Antibody side chains at the surface of a Rieske domain

A glutamate on a short helical turn stood out at the binding site of this target, a Rieske domain-containing protein from Bacteria candidate phyla. The binder was an antibody Fv. All structures and binding effects described here were predicted by computation, and none was measured in a laboratory.

Target sequence: MPWIKVAKTADIPDGEIHTISVEGKKMAVAHIGSEFFAIDDICTHAQCSLGEGSLVGQEVECPCHGSRFDVKSGSVRFLPATVPVKTYSLKVEGEDILVEI

Starting Fv: VH: EVQLLESGGGLVQPGGSLRLSCAASGFPVSRHSMSWVRQAPGKGLEWVSSIRKSLGETYYADSVKGRFTISRDNSKNTLYLQMNSLRAEDTAVYYCARDETRRGNLNFGLGVWGQGTTVTVSS VL: QAVLTQPASLSASPGASASLTCTLRSGFSVGDFLIYWYQQKPGSPPQYLLRYLSDSNKQQGSGVPSRFSGSKDASANAGILLISGLQSEDEADYYCMIMDGNGWVFGGGTKLTVL

Antibody residues carry H: or L: for the heavy or light chain and are numbered sequentially along each; target residues have no prefix. Initially that glutamate, E52, met H:S33, H:R52 and H:K53. CDR-H3 ran beside S54 and L55, while the light chain covered E61, C64 to G66, and F78. Each candidate was made from the incumbent, the best design so far.

1. The swaps H:R52→L, L:M99→L and L:G103→I gave a better predicted binder, which became the incumbent. H:L52 lay against E52 as the arginine had, L:L99 reached P63 as well as C64, and L:103 still made no lasting contact. H:K53 and H:S54 gained hydrogen bonds to E52, perhaps because the arginine had vacated space. No swap could be credited alone.

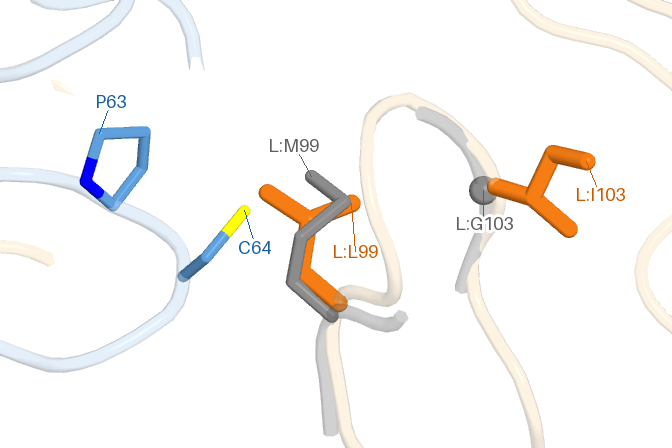
L:M99→L and L:G103→I with P63 and C64, showing old side chains in gray, new ones in orange and target residues in blue. These views use one predicted model apiece and draw its polar contacts as dashes; the description keeps to bonds found in a majority of the models.

2. With H:L55→M, H:R102→D and L:S56→P, predicted binding was essentially unchanged, and the incumbent stayed. The flexible methionine added I20 to the leucine's contacts with T19 and S21. The other swaps removed only glancing contacts with L55 and F78.

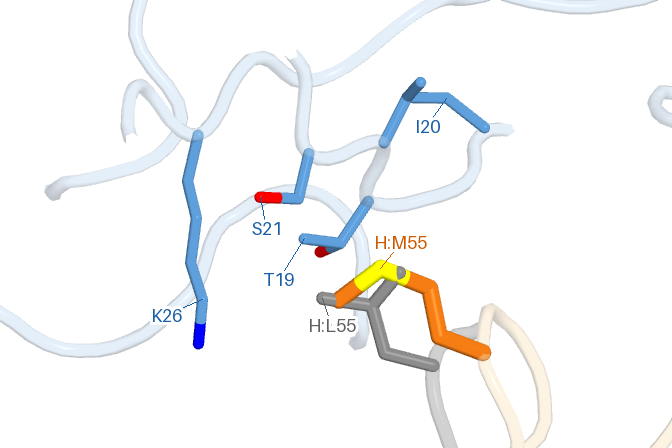
H:L55→M beside T19, I20, S21 and K26.

3. The candidate carrying H:R103→W, L:F33→L and L:L34→T was far inferior by the score. In the incumbent, H:R103 formed a salt bridge with D14, and both light-chain residues rested on H65. Losing that charge and nonpolar cover may have mattered, but the variant could not be placed reliably.

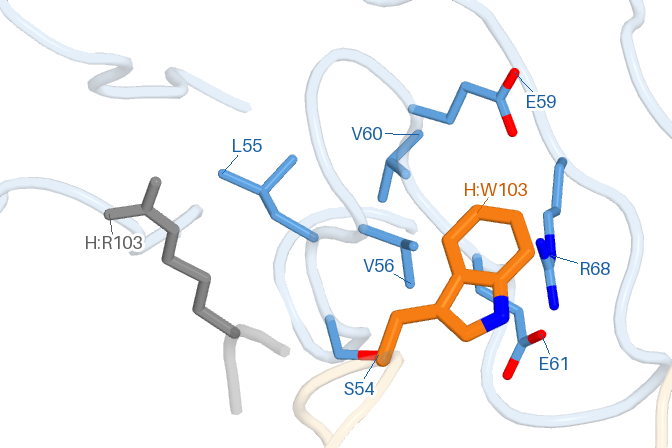
H:R103→W laid onto the earlier design's pose, with S54, L55, V56, E61 and R68.

4. Combining H:T101→K, H:R103→Y and H:G104→N greatly improved predicted binding, and this candidate became the incumbent. Where threonine had only grazed the target, H:K101 lay along E52 and G53 and hydrogen-bonded to the E52 backbone. H:Y103 gave up the D14 salt bridge, spread over G15, I32, L55 and G57, and bonded to the G57 backbone. H:N104 kept the main-chain bond with L55 and also bonded to the G57 backbone. These gains apparently outweighed the loss of the CDR-H2 hydrogen bonds acquired in candidate 1.

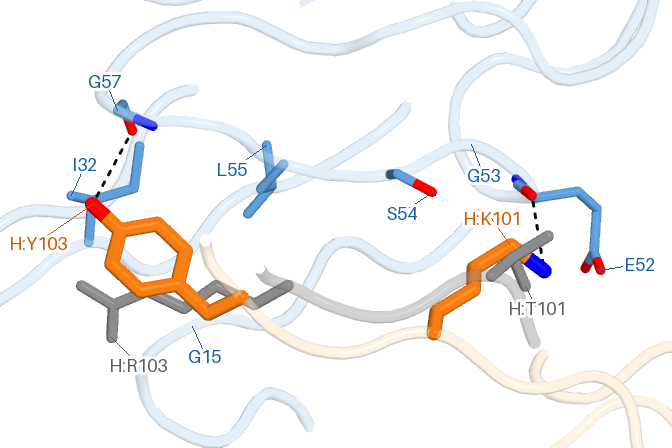
H:R103→Y and H:T101→K among G15, I32, E52, G53, L55 and G57.

5. H:N105→E, L:L53→K and L:G101→S left predicted binding about level and were not kept. L:K53 traded the leucine's contact with G66 for a hydrogen bond to the H65 backbone, possibly an even exchange. H:105 and L:101 remained at the fringe of the interface.

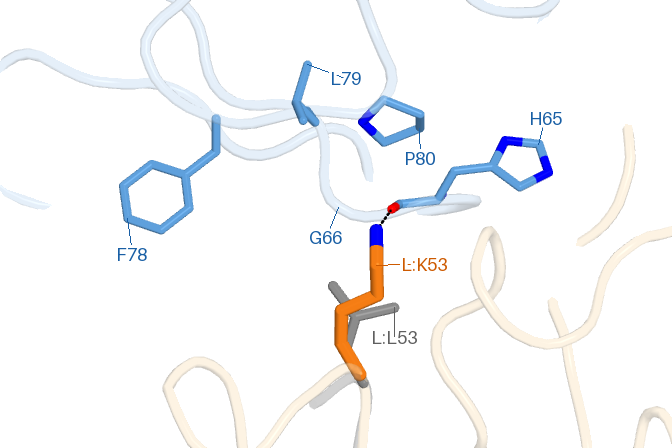
L:L53→K near H65, G66 and F78.

6. When H:N107→G accompanied L:L53→K and L:G101→S, the predicted effect was again neutral, and the incumbent stood. The lysine repeated its exchange. H:G107 preserved the hydrogen bond to S54, which came from the antibody's main chain and so needed no side chain.

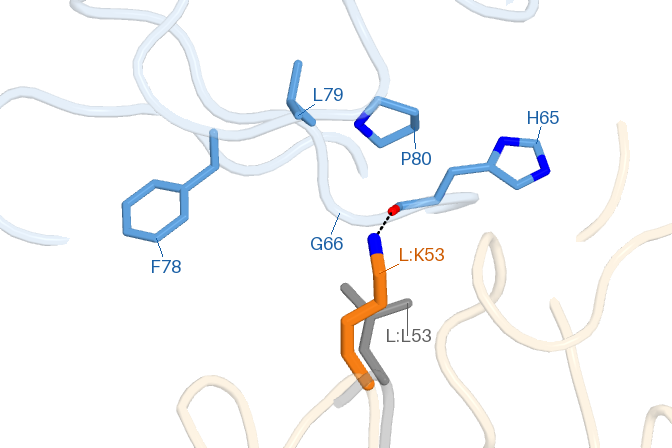
L:L53→K with H65, G66, F78, L79 and P80.

7. H:P28→T, H:K101→T and H:N104→G produced a much poorer predicted binder. H:28 made no lasting contact either way, but the reversions removed the bonds to the E52, L55 and G57 backbones. H:Y103, though retained, lost I32 and its own bond to G57, suggesting that it relied on its neighbours for positioning.

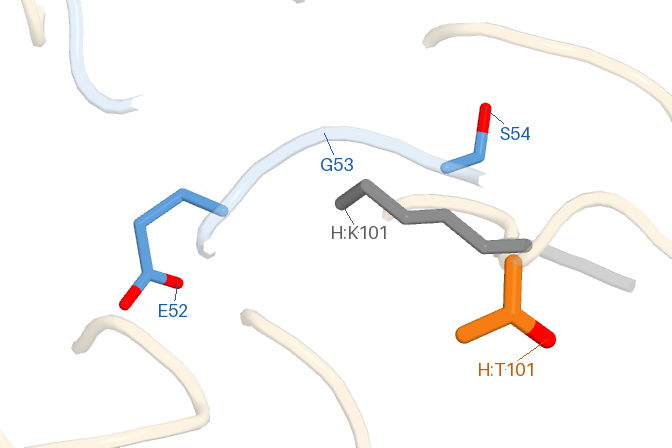
H:K101→T beside E52, G53 and S54.

8. The predicted effect of H:K53→L, L:F33→W and L:L99→I was strongly negative. The lysine had donated hydrogen bonds to the I17 and G51 backbones; leucine, with no side-chain donor, merely rested on H18. Both light-chain replacements kept their partners, making the lost lysine the likeliest cause.

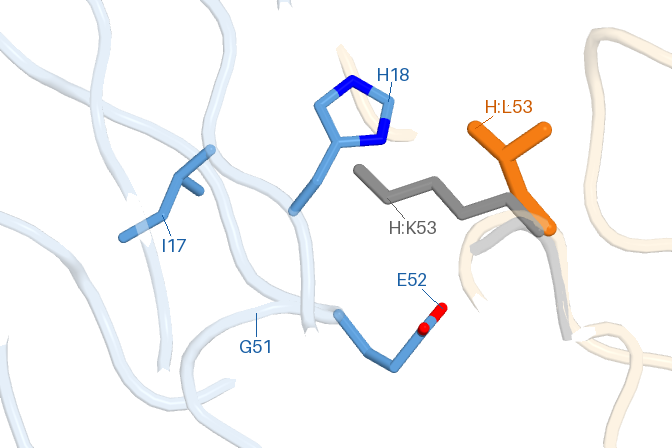
H:K53→L among I17, H18, G51 and E52.

9. Predicted binding was sharply reduced by H:L52→G, H:L106→R and L:Y36→R. Glycine surrendered most of the leucine's contact with E52, and H:R106 lost the faint contacts of its predecessor. L:R36 gained a bond to the P63 backbone, but H:Y103 came away from G15 and I32, hinting at a disturbed CDR-H3.

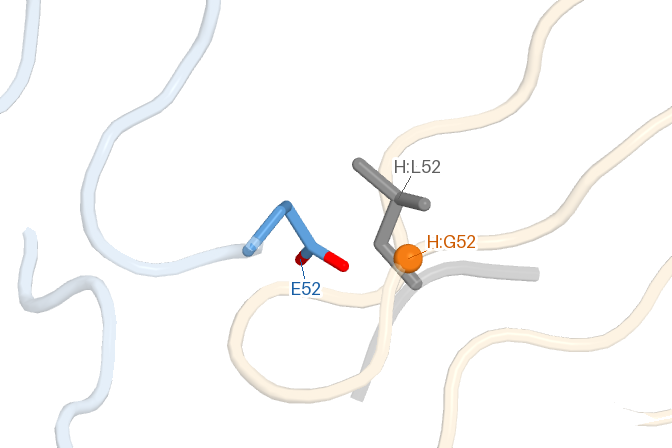
H:L52→G next to E52.

10. A candidate with H:R31→G, H:E57→D and H:Y103→D was a far poorer predicted binder. No dependable model of its complex emerged. The swaps removed the arginine paired with E16, shortened the acid paired with K26, and put a charge where the ring had covered I32 and L55; any of these could have contributed.

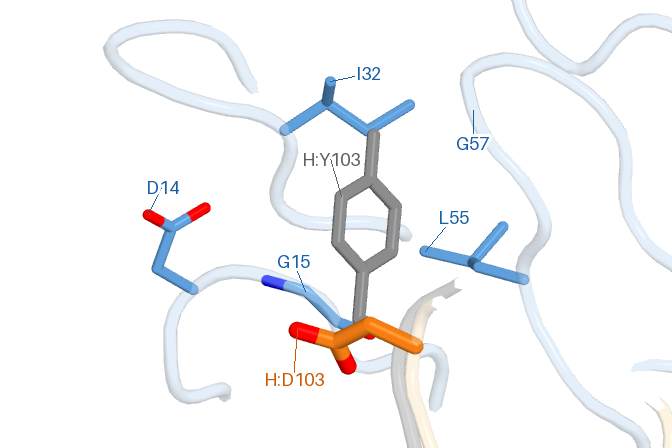
H:Y103→D with D14, G15, I32, L55 and G57.

11. H:K101→G, L:D32→S and L:Y36→M proved markedly inferior by the score, and the binding geometry was uncertain. The original light-chain residues had only brushed P63 to H65, so suspicion fell mainly on losing the lysine's hold on E52 and G53.

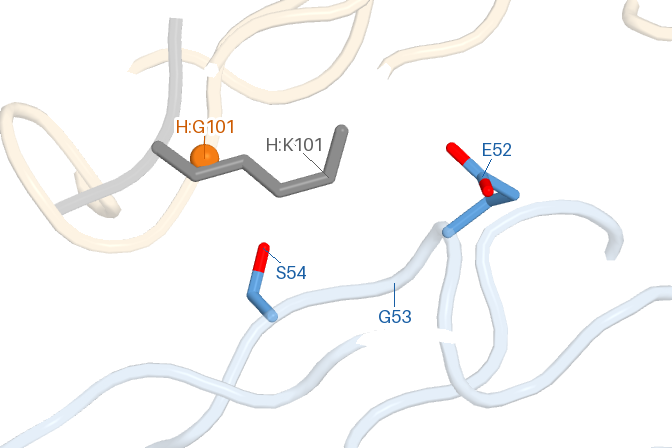
H:K101→G alongside E52, G53 and S54.

12. With H:K53→T, H:L106→Y and L:S56→W, predicted binding was greatly reduced. Threonine hydrogen-bonded to E52 but was presumably too short to bridge the I17 and G51 backbones as lysine had. Neither new aromatic ring turned a marginal position into a substantial contact.

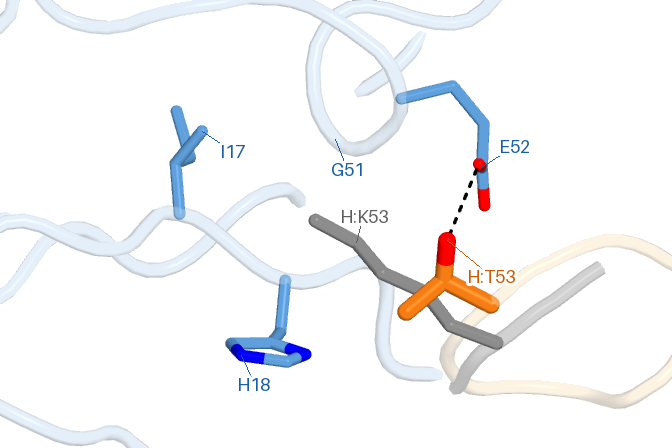
H:K53→T with I17, H18, G51 and E52.

13. The swaps H:Y103→Q, H:N104→G and L:G101→L had a large negative predicted effect. Of the tyrosine's partners, glutamine retained only G15. H:G104 kept the main-chain bond to L55, but neither position now bonded to G57. A closer contact between L:L101 and C48 evidently did not compensate.

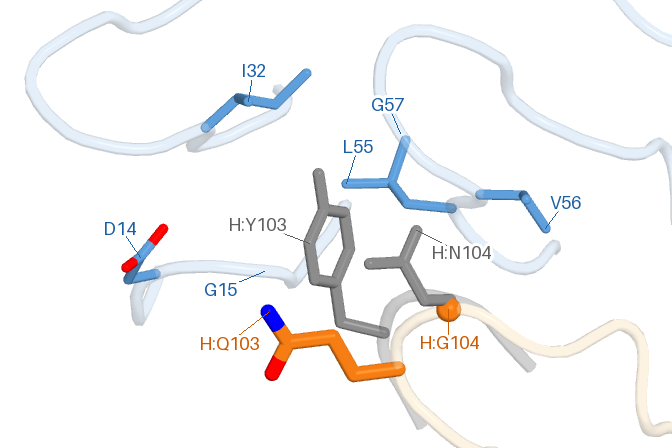
H:Y103→Q and H:N104→G near G15, I32, L55 and G57.

14. H:R31→I, H:S33→Y and L:N57→L made a much poorer predicted binder, whose placement was unresolved. The original residues had made polar contacts with E16, E52 and E61, respectively. Isoleucine and leucine side chains could not supply these, and tyrosine may have crowded E52.

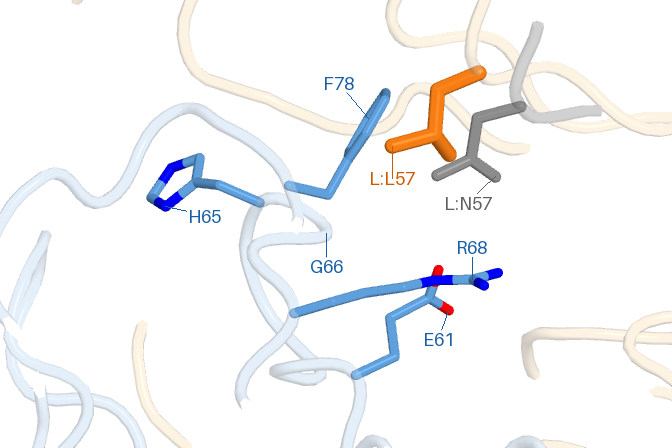
L:N57→L with E61, H65, G66, R68 and F78.

15. The candidate bearing H:R31→L, H:K53→N and L:R51→F was far inferior by the score. It yielded no trustworthy complex to inspect. Each swap removed a positive charge facing an acidic surface: the arginines had paired with E16 and E61, and the lysine had lain against E52.

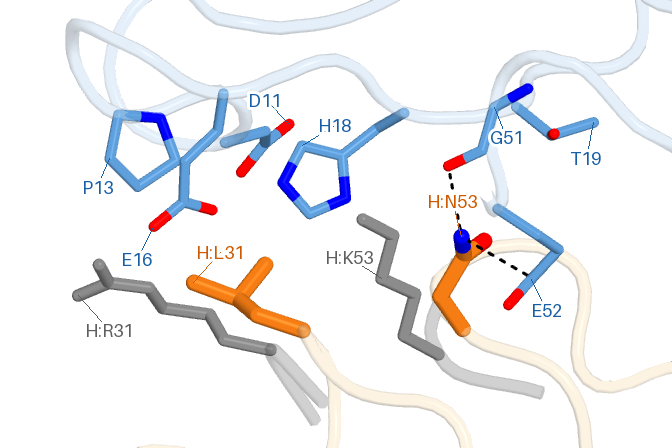
H:K53→N and H:R31→L with P13, E16, H18, G51 and E52.

16. Predicted binding was heavily reduced after H:E100→P, L:L99→M and L:G101→S. The methionine still met P63 and C64, and the serine had been tolerated earlier. H:100 had no stable target contact in either form, yet neighbouring H:K101 lost its bond to E52 and its contact with G53. Proline's restricted backbone may have reshaped the loop.

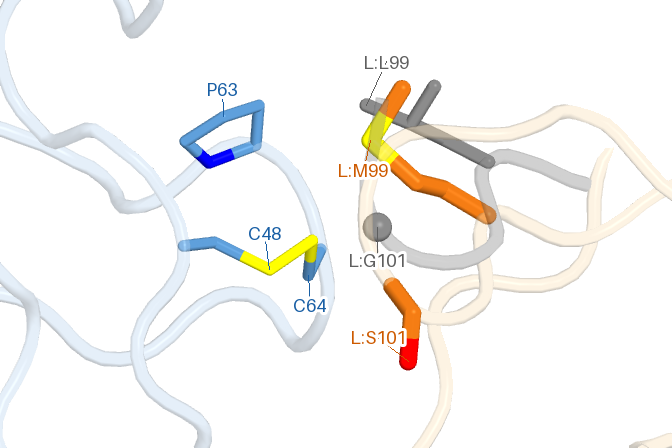
L:L99→M and L:G101→S beside C48, P63 and C64.

17. Restoring starting residues through H:L52→R, H:Y103→R and L:L99→M gave a poorer predicted binder. H:R52 formed a salt bridge with E52, and L:M99 kept the leucine's partners. H:R103, however, only skimmed D14, and the missing tyrosine contacts probably outweighed the new charge pair.

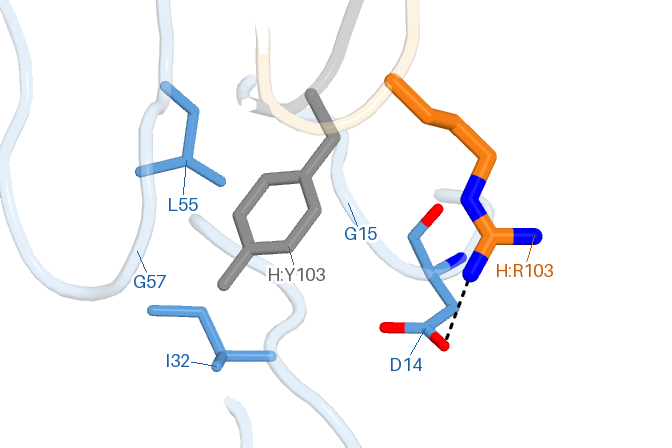
H:Y103→R with D14, G15, I32, L55 and G57.

The best design overall was candidate 4, carrying H:R52→L, H:T101→K, H:R103→Y, H:G104→N, L:M99→L and L:G103→I. It was a far better predicted binder than the starting Fv, although its interface was modelled with only moderate confidence.

Final Fv: VH: EVQLLESGGGLVQPGGSLRLSCAASGFPVSRHSMSWVRQAPGKGLEWVSSILKSLGETYYADSVKGRFTISRDNSKNTLYLQMNSLRAEDTAVYYCARDEKRYNNLNFGLGVWGQGTTVTVSS VL: QAVLTQPASLSASPGASASLTCTLRSGFSVGDFLIYWYQQKPGSPPQYLLRYLSDSNKQQGSGVPSRFSGSKDASANAGILLISGLQSEDEADYYCMILDGNIWVFGGGTKLTVL

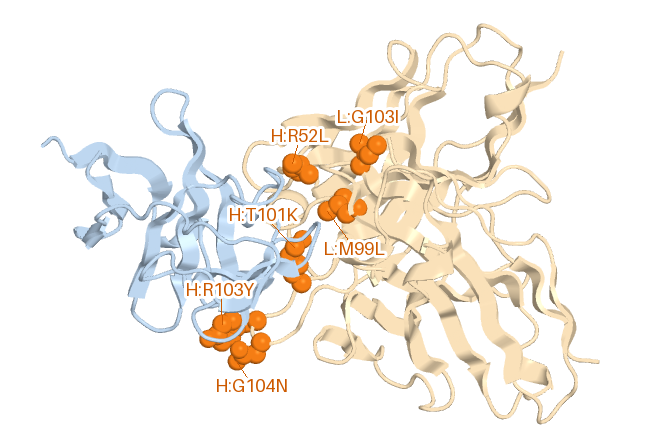
The whole final complex, with the target pale blue, the binder pale orange and the side chains that differ from the start as orange spheres.

Because swaps came in groups, preferences at single positions remained inferences. The predictions favored long hydrogen-bond donors reaching the target backbone around E52, namely lysines at H:53 and H:101. They also favored tyrosine at H:103, covering I32 and L55 and bonding to G57, supported by asparagine at H:104. Around this core, the preferred design held arginines at H:31 and L:51 opposite E16 and E61, glutamate at H:57 opposite K26, small polar residues at H:33 and L:57, and leucines at H:52 and L:99. H:55, H:105, H:107 and L:53 tolerated the swaps tried. The predictions disfavored shortening either lysine, replacing the tyrosine, stripping polar partners from the target's glutamates, and placing proline at H:100.